Researcher: The target is a bacterial CSD domain-containing protein: MATGRVKWFNEVKGFGFIEDETGVDVFVHYTAVLDRDNKILPEGEMVEYNKLDTERGPQAEAVRLLNERPKEL

The starting nanobody, numbered sequentially along its chain, is: EVQLLESGGGEVQPGGSLRLSCAASGSISESYFMSWYRQAPGKQREWVSTITNDDHRSYAESVKGRFTISRDNAKNTLYLQMSSLRAEDTAVYYCAREEYDSPRGGEDDDYWGQGTLVTVKP

Computed backbone of the complex, before any changes:
């Protein structure tokens, strides 16, 4: 698990970048966000995610906002 | 329907600089992701940098601080300014237009250039 800050997110196109604590930009697509009711990653918010190294660069999976209340299962 | 042509490659001494250009046959103002990749002989192609149509830029860790991606929509051209070049930067550099209608990794929807060779001599 890695943590980072949403650098920007385009809610119309459904993608953006997370900047990790080392300054690396990590791509995020809205389908990687665990909370389906919250598909928007607000700029500047802290997130937790799984970093995948791909041929197209680092990519985030299982993205979760750290300041959100946990949902009941 | 979109053709991409890279130029600006060549031989350079370590510590030197080059600027790569990628001319597009169609408008790039509608392309959300334009990217540079590189492939050294016998190695897998690796991502170098991406710029969005909103001018957001991202870089591989190996080039951050040394390379700068930019675009000129009036000229339909993508650039990669490379500085502080090292021997490990020797590769064929490719320009790409990437589609994002699915999780990143879909290759069939992308457009690629033919590549331009950068050689950093020891």
């Amino acid at each position: 698990m890695a943590t980072g800050r949403v650098k920007w997110f385009n809610e119309v196109k459904g993608f953006g970048f997370i900047e990790d604590e080392t300054g690396v930009d990590v791509f995020v697509h809205y389908t990687a966000v665990l909370d389906r009711d919250n598909k928007i990653l607000p700029e500047g918010e802290m997130v937790e995610y799984n970093k995948l190294d791909t041929e197209r660069g680092p990519q985030a999976e299982a993205v979760r906002l750290l300041n959100e209340r946990p949902k009941e299962l | 329907e979109v053709q991409l042509l890279e130029s600006g490659g060549g031989e350079v001494q370590p510590g030197g600089s080059l600027r790569l250009s990628c001319a597009a046959s169609g408008s790039i103002s509608e392309s959300y992701f334009m990217s540079w990749y590189r492939q050294a002989p016998g190695k897998q192609r690796e991502w170098v940098s991406t710029i969005t149509n909103d001018d957001h830029r991202s870089y591989a860790e190996s080039v951050k601080g040394r390379f700068t991606i930019s675009r000129d929509n009036a000229k339909n051209t993508l650039y990669l300014q490379m500085s502080s070049l090292r021997a490990e930067d020797t590769a064929v550099y490719y320009c790409a237009r990437e589609e994002y209608d699915s999780p990143r990794g879909g290759e069939d929807d992308d457009y690629w250039g033919q590549g331009t060779l950068v050689t950093v001599k020891p």

Modeller: All structures and effects on binding here are computed rather than measured, with each outcome reflecting how a structure predictor rates the interface.

Researcher: What does Phe33Asn in the binder's CDR1 do?

Modeller: It is inferior by the score. Phe33 rests against the target's Phe15 and Phe27, whereas this candidate cannot be placed reliably. A polar amide may be a poor partner for those rings.

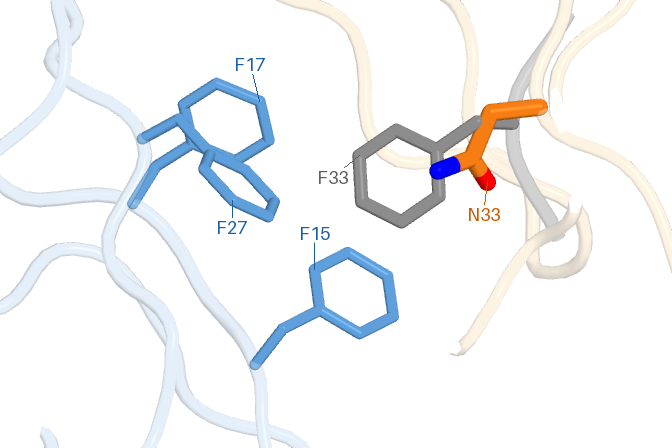
Phe33Asn is shown near target Phe15, Phe17 and Phe27, with the old side chain gray, the new one orange and target residues blue. In every panel, a dashed line is a polar contact in that particular model; a bond that most other predictions lack is treated as absent in the text.

Researcher: And Ser58His, in CDR2?

Modeller: By the score, that is inferior too. Ser58 lies against target Phe17 and Asp25. The new binding position is uncertain, but a ring may need more room than this spot offers.

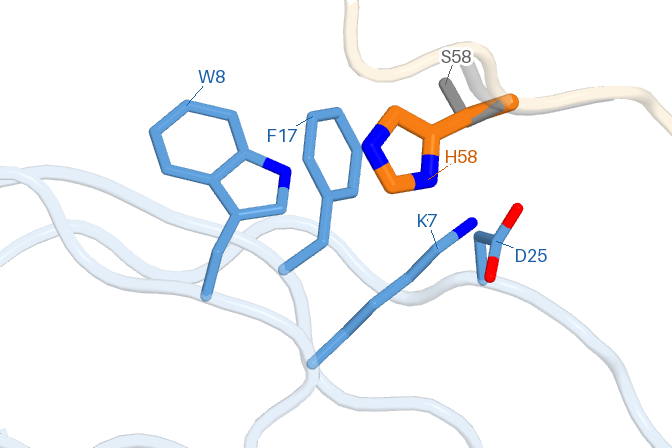
Ser58His is overlaid on the earlier pose near target Phe17 and Asp25.

Researcher: How does Gly105Trp in CDR3 fare?

Modeller: It scores as inferior. Gly105 only grazes target Arg56, and the variant has no dependable pose, so contacts don't explain the result. The loop may need glycine's flexibility or small size.

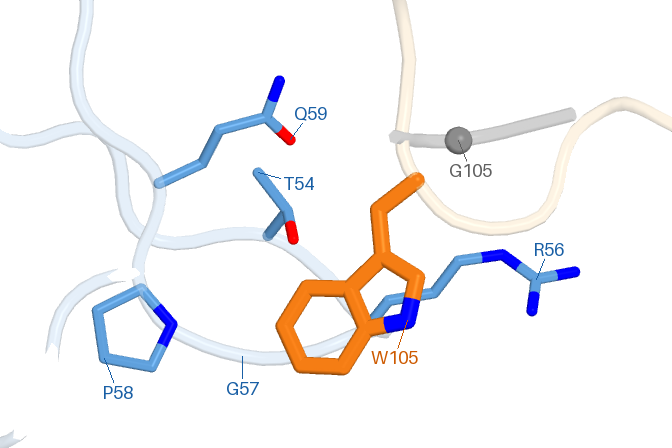
Gly105Trp is laid onto the earlier pose beside target Arg56, Gly57 and Pro58.

Researcher: What about His56Thr+Ser58Asn+Arg104Met+Glu107Gln?

Modeller: The candidate is inferior by the score, and its placement is unclear. In CDR2, it removes the histidine ring lying against target Trp8 and enlarges position 58. The original CDR3 residues, Arg104 and Glu107, only skim the target. No single replacement can be blamed.

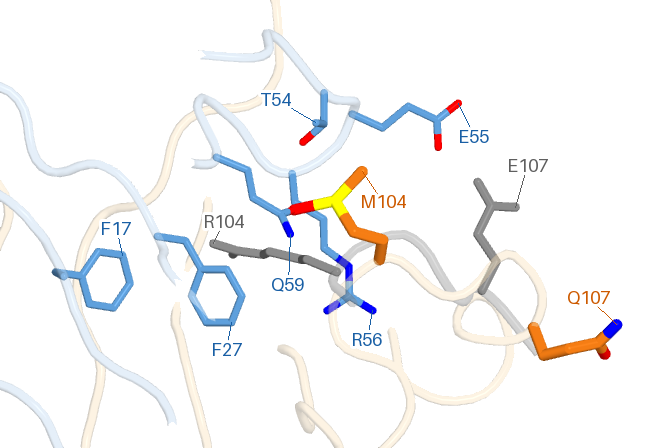
Arg104Met+Glu107Gln is shown with target Phe27, Arg56 and Gln59.

Researcher: And Phe33Gly+Asp54Arg+Tyr100Asp+Arg104Gln?

Modeller: This set also scores as inferior, with no trustworthy pose. The binder's Phe33 and Tyr100 both meet target Phe27, while its Asp54 hydrogen-bonds to target Asn10. Stripping away the rings or reversing the aspartate's charge could each contribute.

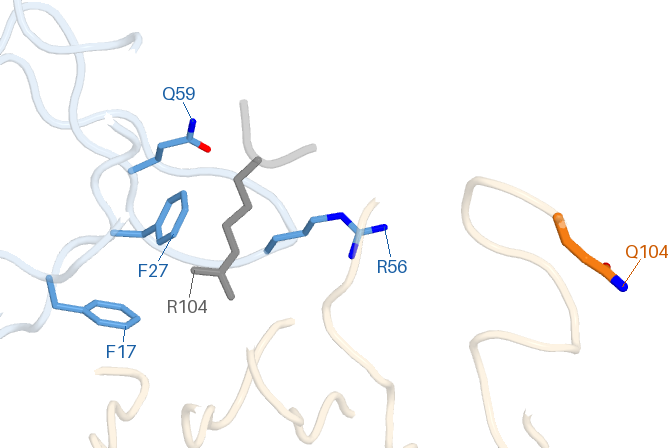
Arg104Gln is superimposed on the earlier pose near target Arg56 and Gln59.

Researcher: What comes of Phe33His+Arg57Asn+Arg104Tyr+Gly106Asp?

Modeller: An inferior candidate by the score. Histidine offers a more polar ring to target Phe15 and Phe27. Binder Arg57 has a backbone hydrogen bond to target Lys7, which asparagine could in principle keep, but the new geometry is too uncertain to tell.

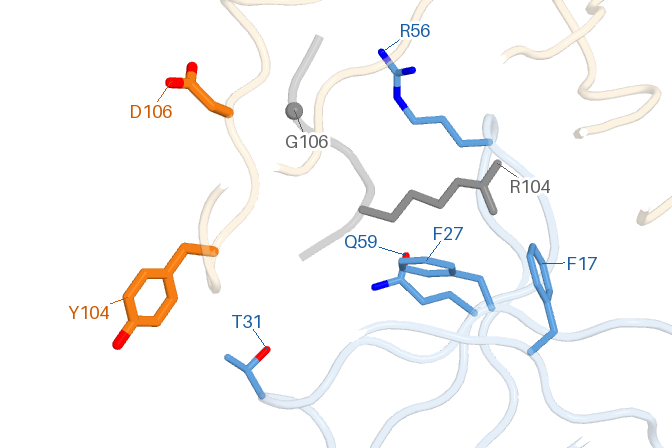
Arg104Tyr+Gly106Asp is overlaid on the earlier pose with target Phe27, Arg56 and Gln59.

Researcher: How about Phe33Trp+Gly105Arg+Glu107Asp?

Modeller: The score marks it inferior. Position 33 stays aromatic but grows beside the target's phenylalanines, and the other replacements alter CDR3 residues that merely brush target Arg56. Without a reliable pose, the cause stays open.

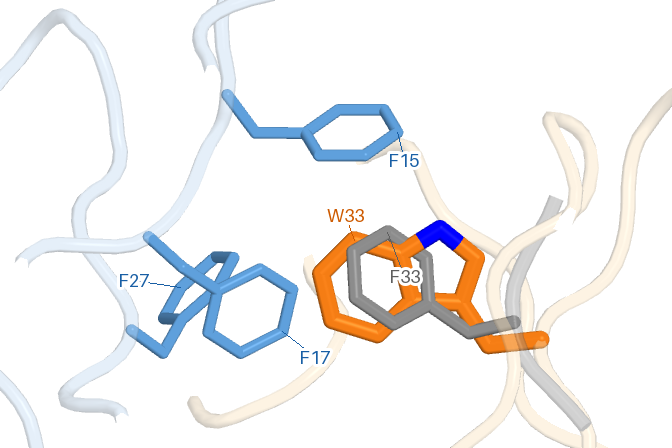
Phe33Trp appears with target Phe15, Phe17 and Phe27.

Researcher: And Phe33Met+Tyr59Leu+Tyr100Phe?

Modeller: It is about level by the score, so the starting sequence remains the working design. Met33 keeps contact with target Phe15 but loses Phe27, while the binder's Phe100 now reaches both rings. In CDR2, Leu59 forms a backbone hydrogen bond to target Asp25, which Tyr59 hardly meets. Gains and losses may cancel.

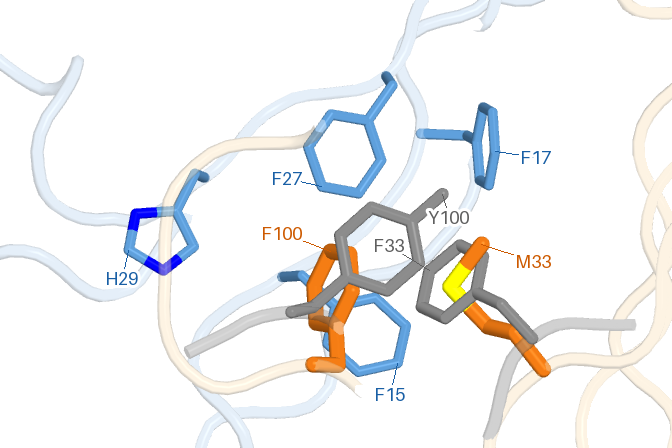
Tyr100Phe+Phe33Met is shown beside target Phe15, Phe17 and Phe27.

Researcher: What does Phe33Ile+Gly106Pro+Asp110Pro give?

Modeller: A candidate that is inferior by the score and cannot be positioned with confidence. It removes the charge behind binder Asp110's salt bridge to target Arg56. The prolines may also distort CDR3, and isoleucine's own effect is not isolated.

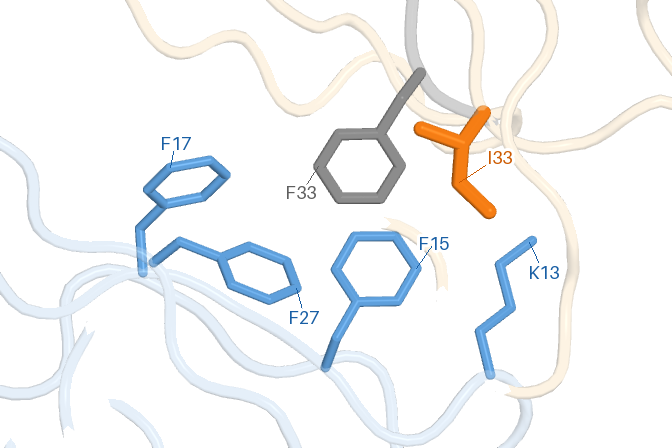
Phe33Ile is drawn with target Lys13, Phe15 and Phe27.

Researcher: How does Asp54Glu+Arg104Pro+Gly106Pro compare?

Modeller: It ranks as inferior by the score. The side chain bonded to target Asn10 gets longer, and prolines replace CDR3 residues that lightly touch target Arg56. A constrained loop is a possible cause, though no firm pose supports that.

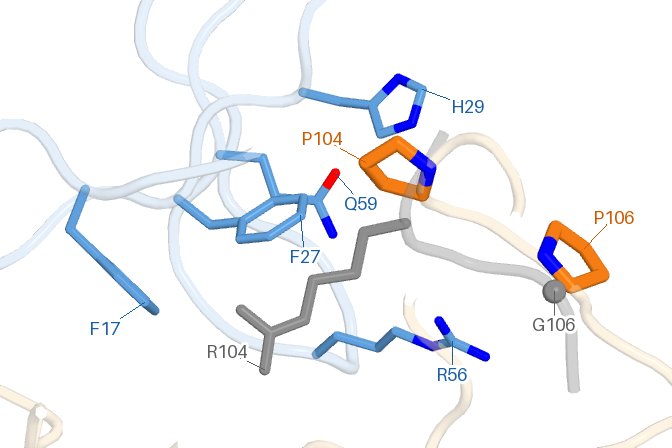
Arg104Pro+Gly106Pro appears near target Phe27, Arg56 and Gln59.

Researcher: And Asp54Ser+Gly105Arg+Asp110Gly?

Modeller: Inferior by the score, with its placement unresolved. The aspartates that engage target Asn10 and Arg56 are gone, and a positive charge arrives near that arginine. I infer a poorer charge match.

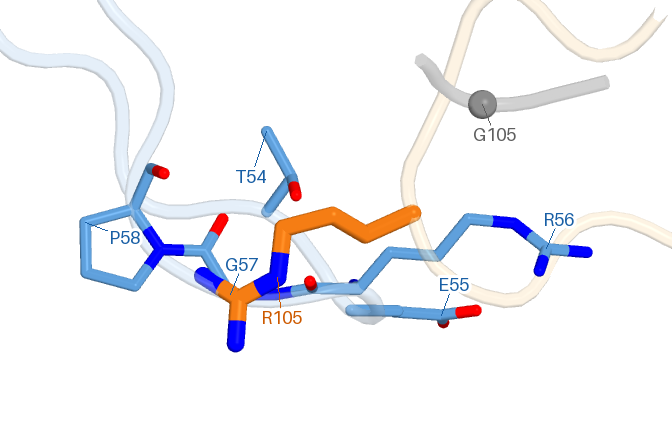
Gly105Arg is laid onto the earlier pose near target Glu55 and Arg56.

Researcher: What happens with Ser58Ala?

Modeller: It is superior by the score and becomes the working design. Alanine sits against target Phe17 and Asp25 just as serine does, so the contacts alone don't explain the gain. Dropping the hydroxyl while staying small may suit a tight spot beside an aromatic ring.

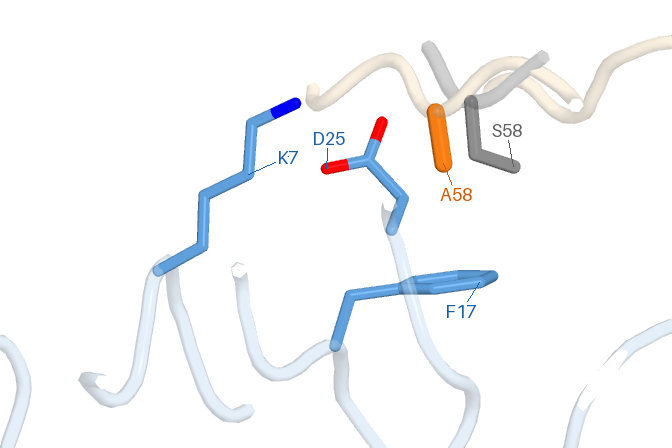
Ser58Ala is shown with target Lys7, Phe17 and Asp25.

Researcher: What about Thr52Asp+Ser102Gly+Pro103Phe?

Modeller: By the score it is far superior, and all three replacements join the working design. In CDR2, Asp52 keeps threonine's contacts with target Trp8 and Phe15 and adds a hydrogen bond to Asn10, whose amide is a natural partner for a carboxylate. In CDR3, Gly102 gains a backbone hydrogen bond to target Thr31, where serine has no lasting contact. Neither proline nor phenylalanine at 103 steadily meets the target.

Elsewhere, binder Asn53 gains a hydrogen bond to target Asn10, and binder Arg57 a backbone one to target Trp8. Both loops may be better seated, but the credit belongs to the set.

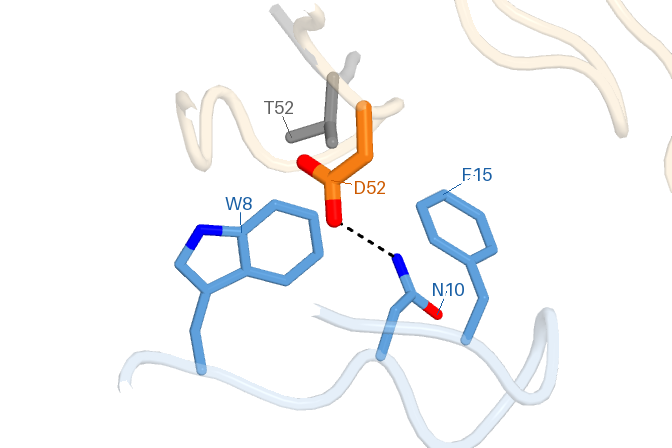
Thr52Asp is drawn beside target Trp8, Asn10 and Phe15.

Researcher: And Arg104Leu?

Modeller: That scores as inferior, so arginine stays. In the working design, Arg104 now lies against target Phe27 and Arg56 and hydrogen-bonds to the latter's backbone. Leucine only skims target Arg56 and Gln59. Its shorter side chain cannot donate a hydrogen bond, which plausibly explains the drop.

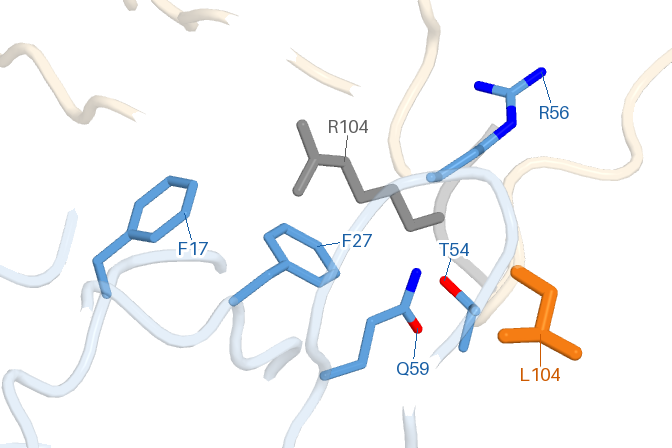
Arg104Leu appears with target Phe27, Arg56 and Gln59.

Researcher: How does Arg57Met+Ala58Leu+Gly102Pro fare?

Modeller: It is far inferior by the score, with no credible pose. Leucine may crowd target Phe17 and Asp25, and proline could disrupt the backbone bond to target Thr31. Methionine could in principle keep the backbone bonds to target Lys7 and Trp8, but these effects cannot be separated.

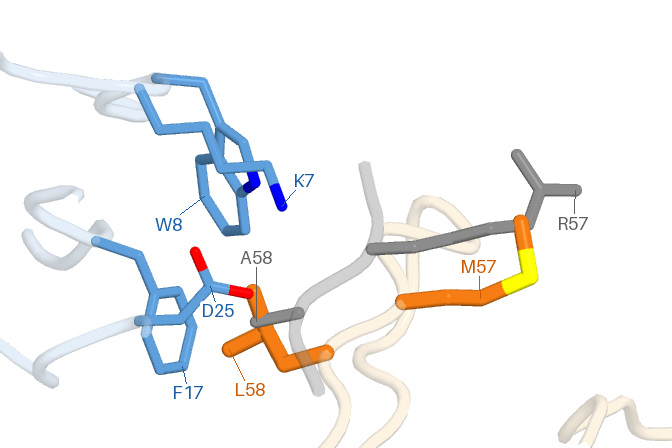
Ala58Leu+Arg57Met is overlaid on the earlier pose with target Lys7, Trp8, Phe17 and Asp25.

Researcher: And Phe33Thr+Asn53Asp+Asp54Glu+Arg57Thr?

Modeller: This candidate is superior by the score and becomes the working design. Phe33 by now contacts only target Phe15, and threonine, which has a methyl group, preserves that. Asp53 retains the hydrogen bond to target Asn10, while position 54 only brushes that residue before and after. Thr57 keeps the backbone bonds to target Lys7 and Trp8, and binder Asp52 loses contact with target Phe15.

These contacts don't account for the gain. A more negative CDR2 might suit the target's Lys7 and Lys13, but no replacement is isolated.

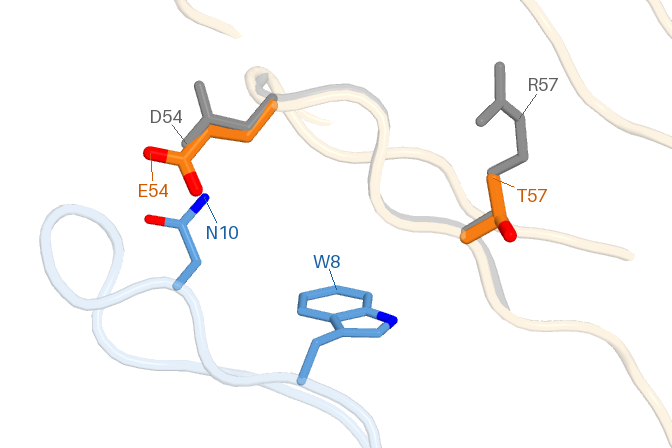
Arg57Thr+Asp54Glu is shown near target Trp8 and Asn10.

Researcher: Which design is best overall?

Modeller: The one carrying Phe33Thr+Thr52Asp+Asn53Asp+Asp54Glu+Arg57Thr+Ser58Ala+Ser102Gly+Pro103Phe. It is far superior to the start by the score, and its predicted interface is moderately confident. Its sequence is: EVQLLESGGGEVQPGGSLRLSCAASGSISESYTMSWYRQAPGKQREWVSTIDDEDHTAYAESVKGRFTISRDNAKNTLYLQMSSLRAEDTAVYYCAREEYDGFRGGEDDDYWGQGTLVTVKP

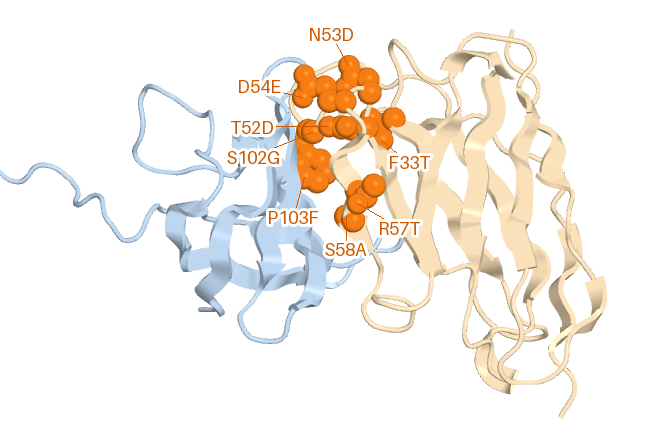
The final complex shows the target in pale blue and the binder in pale orange, with side chains that differ from the start as orange spheres.

Researcher: What does this target want from a binder?

Modeller: The predictions favor covering its aromatic surface. Binder Asp52 and His56 meet target Trp8, Thr33 and Tyr100 meet target Phe15, and Tyr100 also reaches target Phe27. Binder Trp47, Thr50 and Ala58 cover target Phe17. Position 58 has the clearest preference, for a small, nonpolar side chain. Position 33 can do without a ring, at least alongside other replacements.

Around that surface, the favored designs offer polar partners: hydrogen-bonding aspartates at 52 and 53 for target Asn10, and backbone bonds from 57 to target Lys7 and Trp8 and from 59 to target Asp25. Acidic Glu98 and Asp110 pair with target Arg56, and framework Lys64 with target Glu19 and Asp25, though none of those salt bridges is tested alone.

The predictions argue against asparagine at 33, bulk at 58, leucine in place of Arg104 and tryptophan at 105. More tentatively, since the evidence comes from combined replacements, they favor keeping Asp110 and avoiding new prolines in CDR3.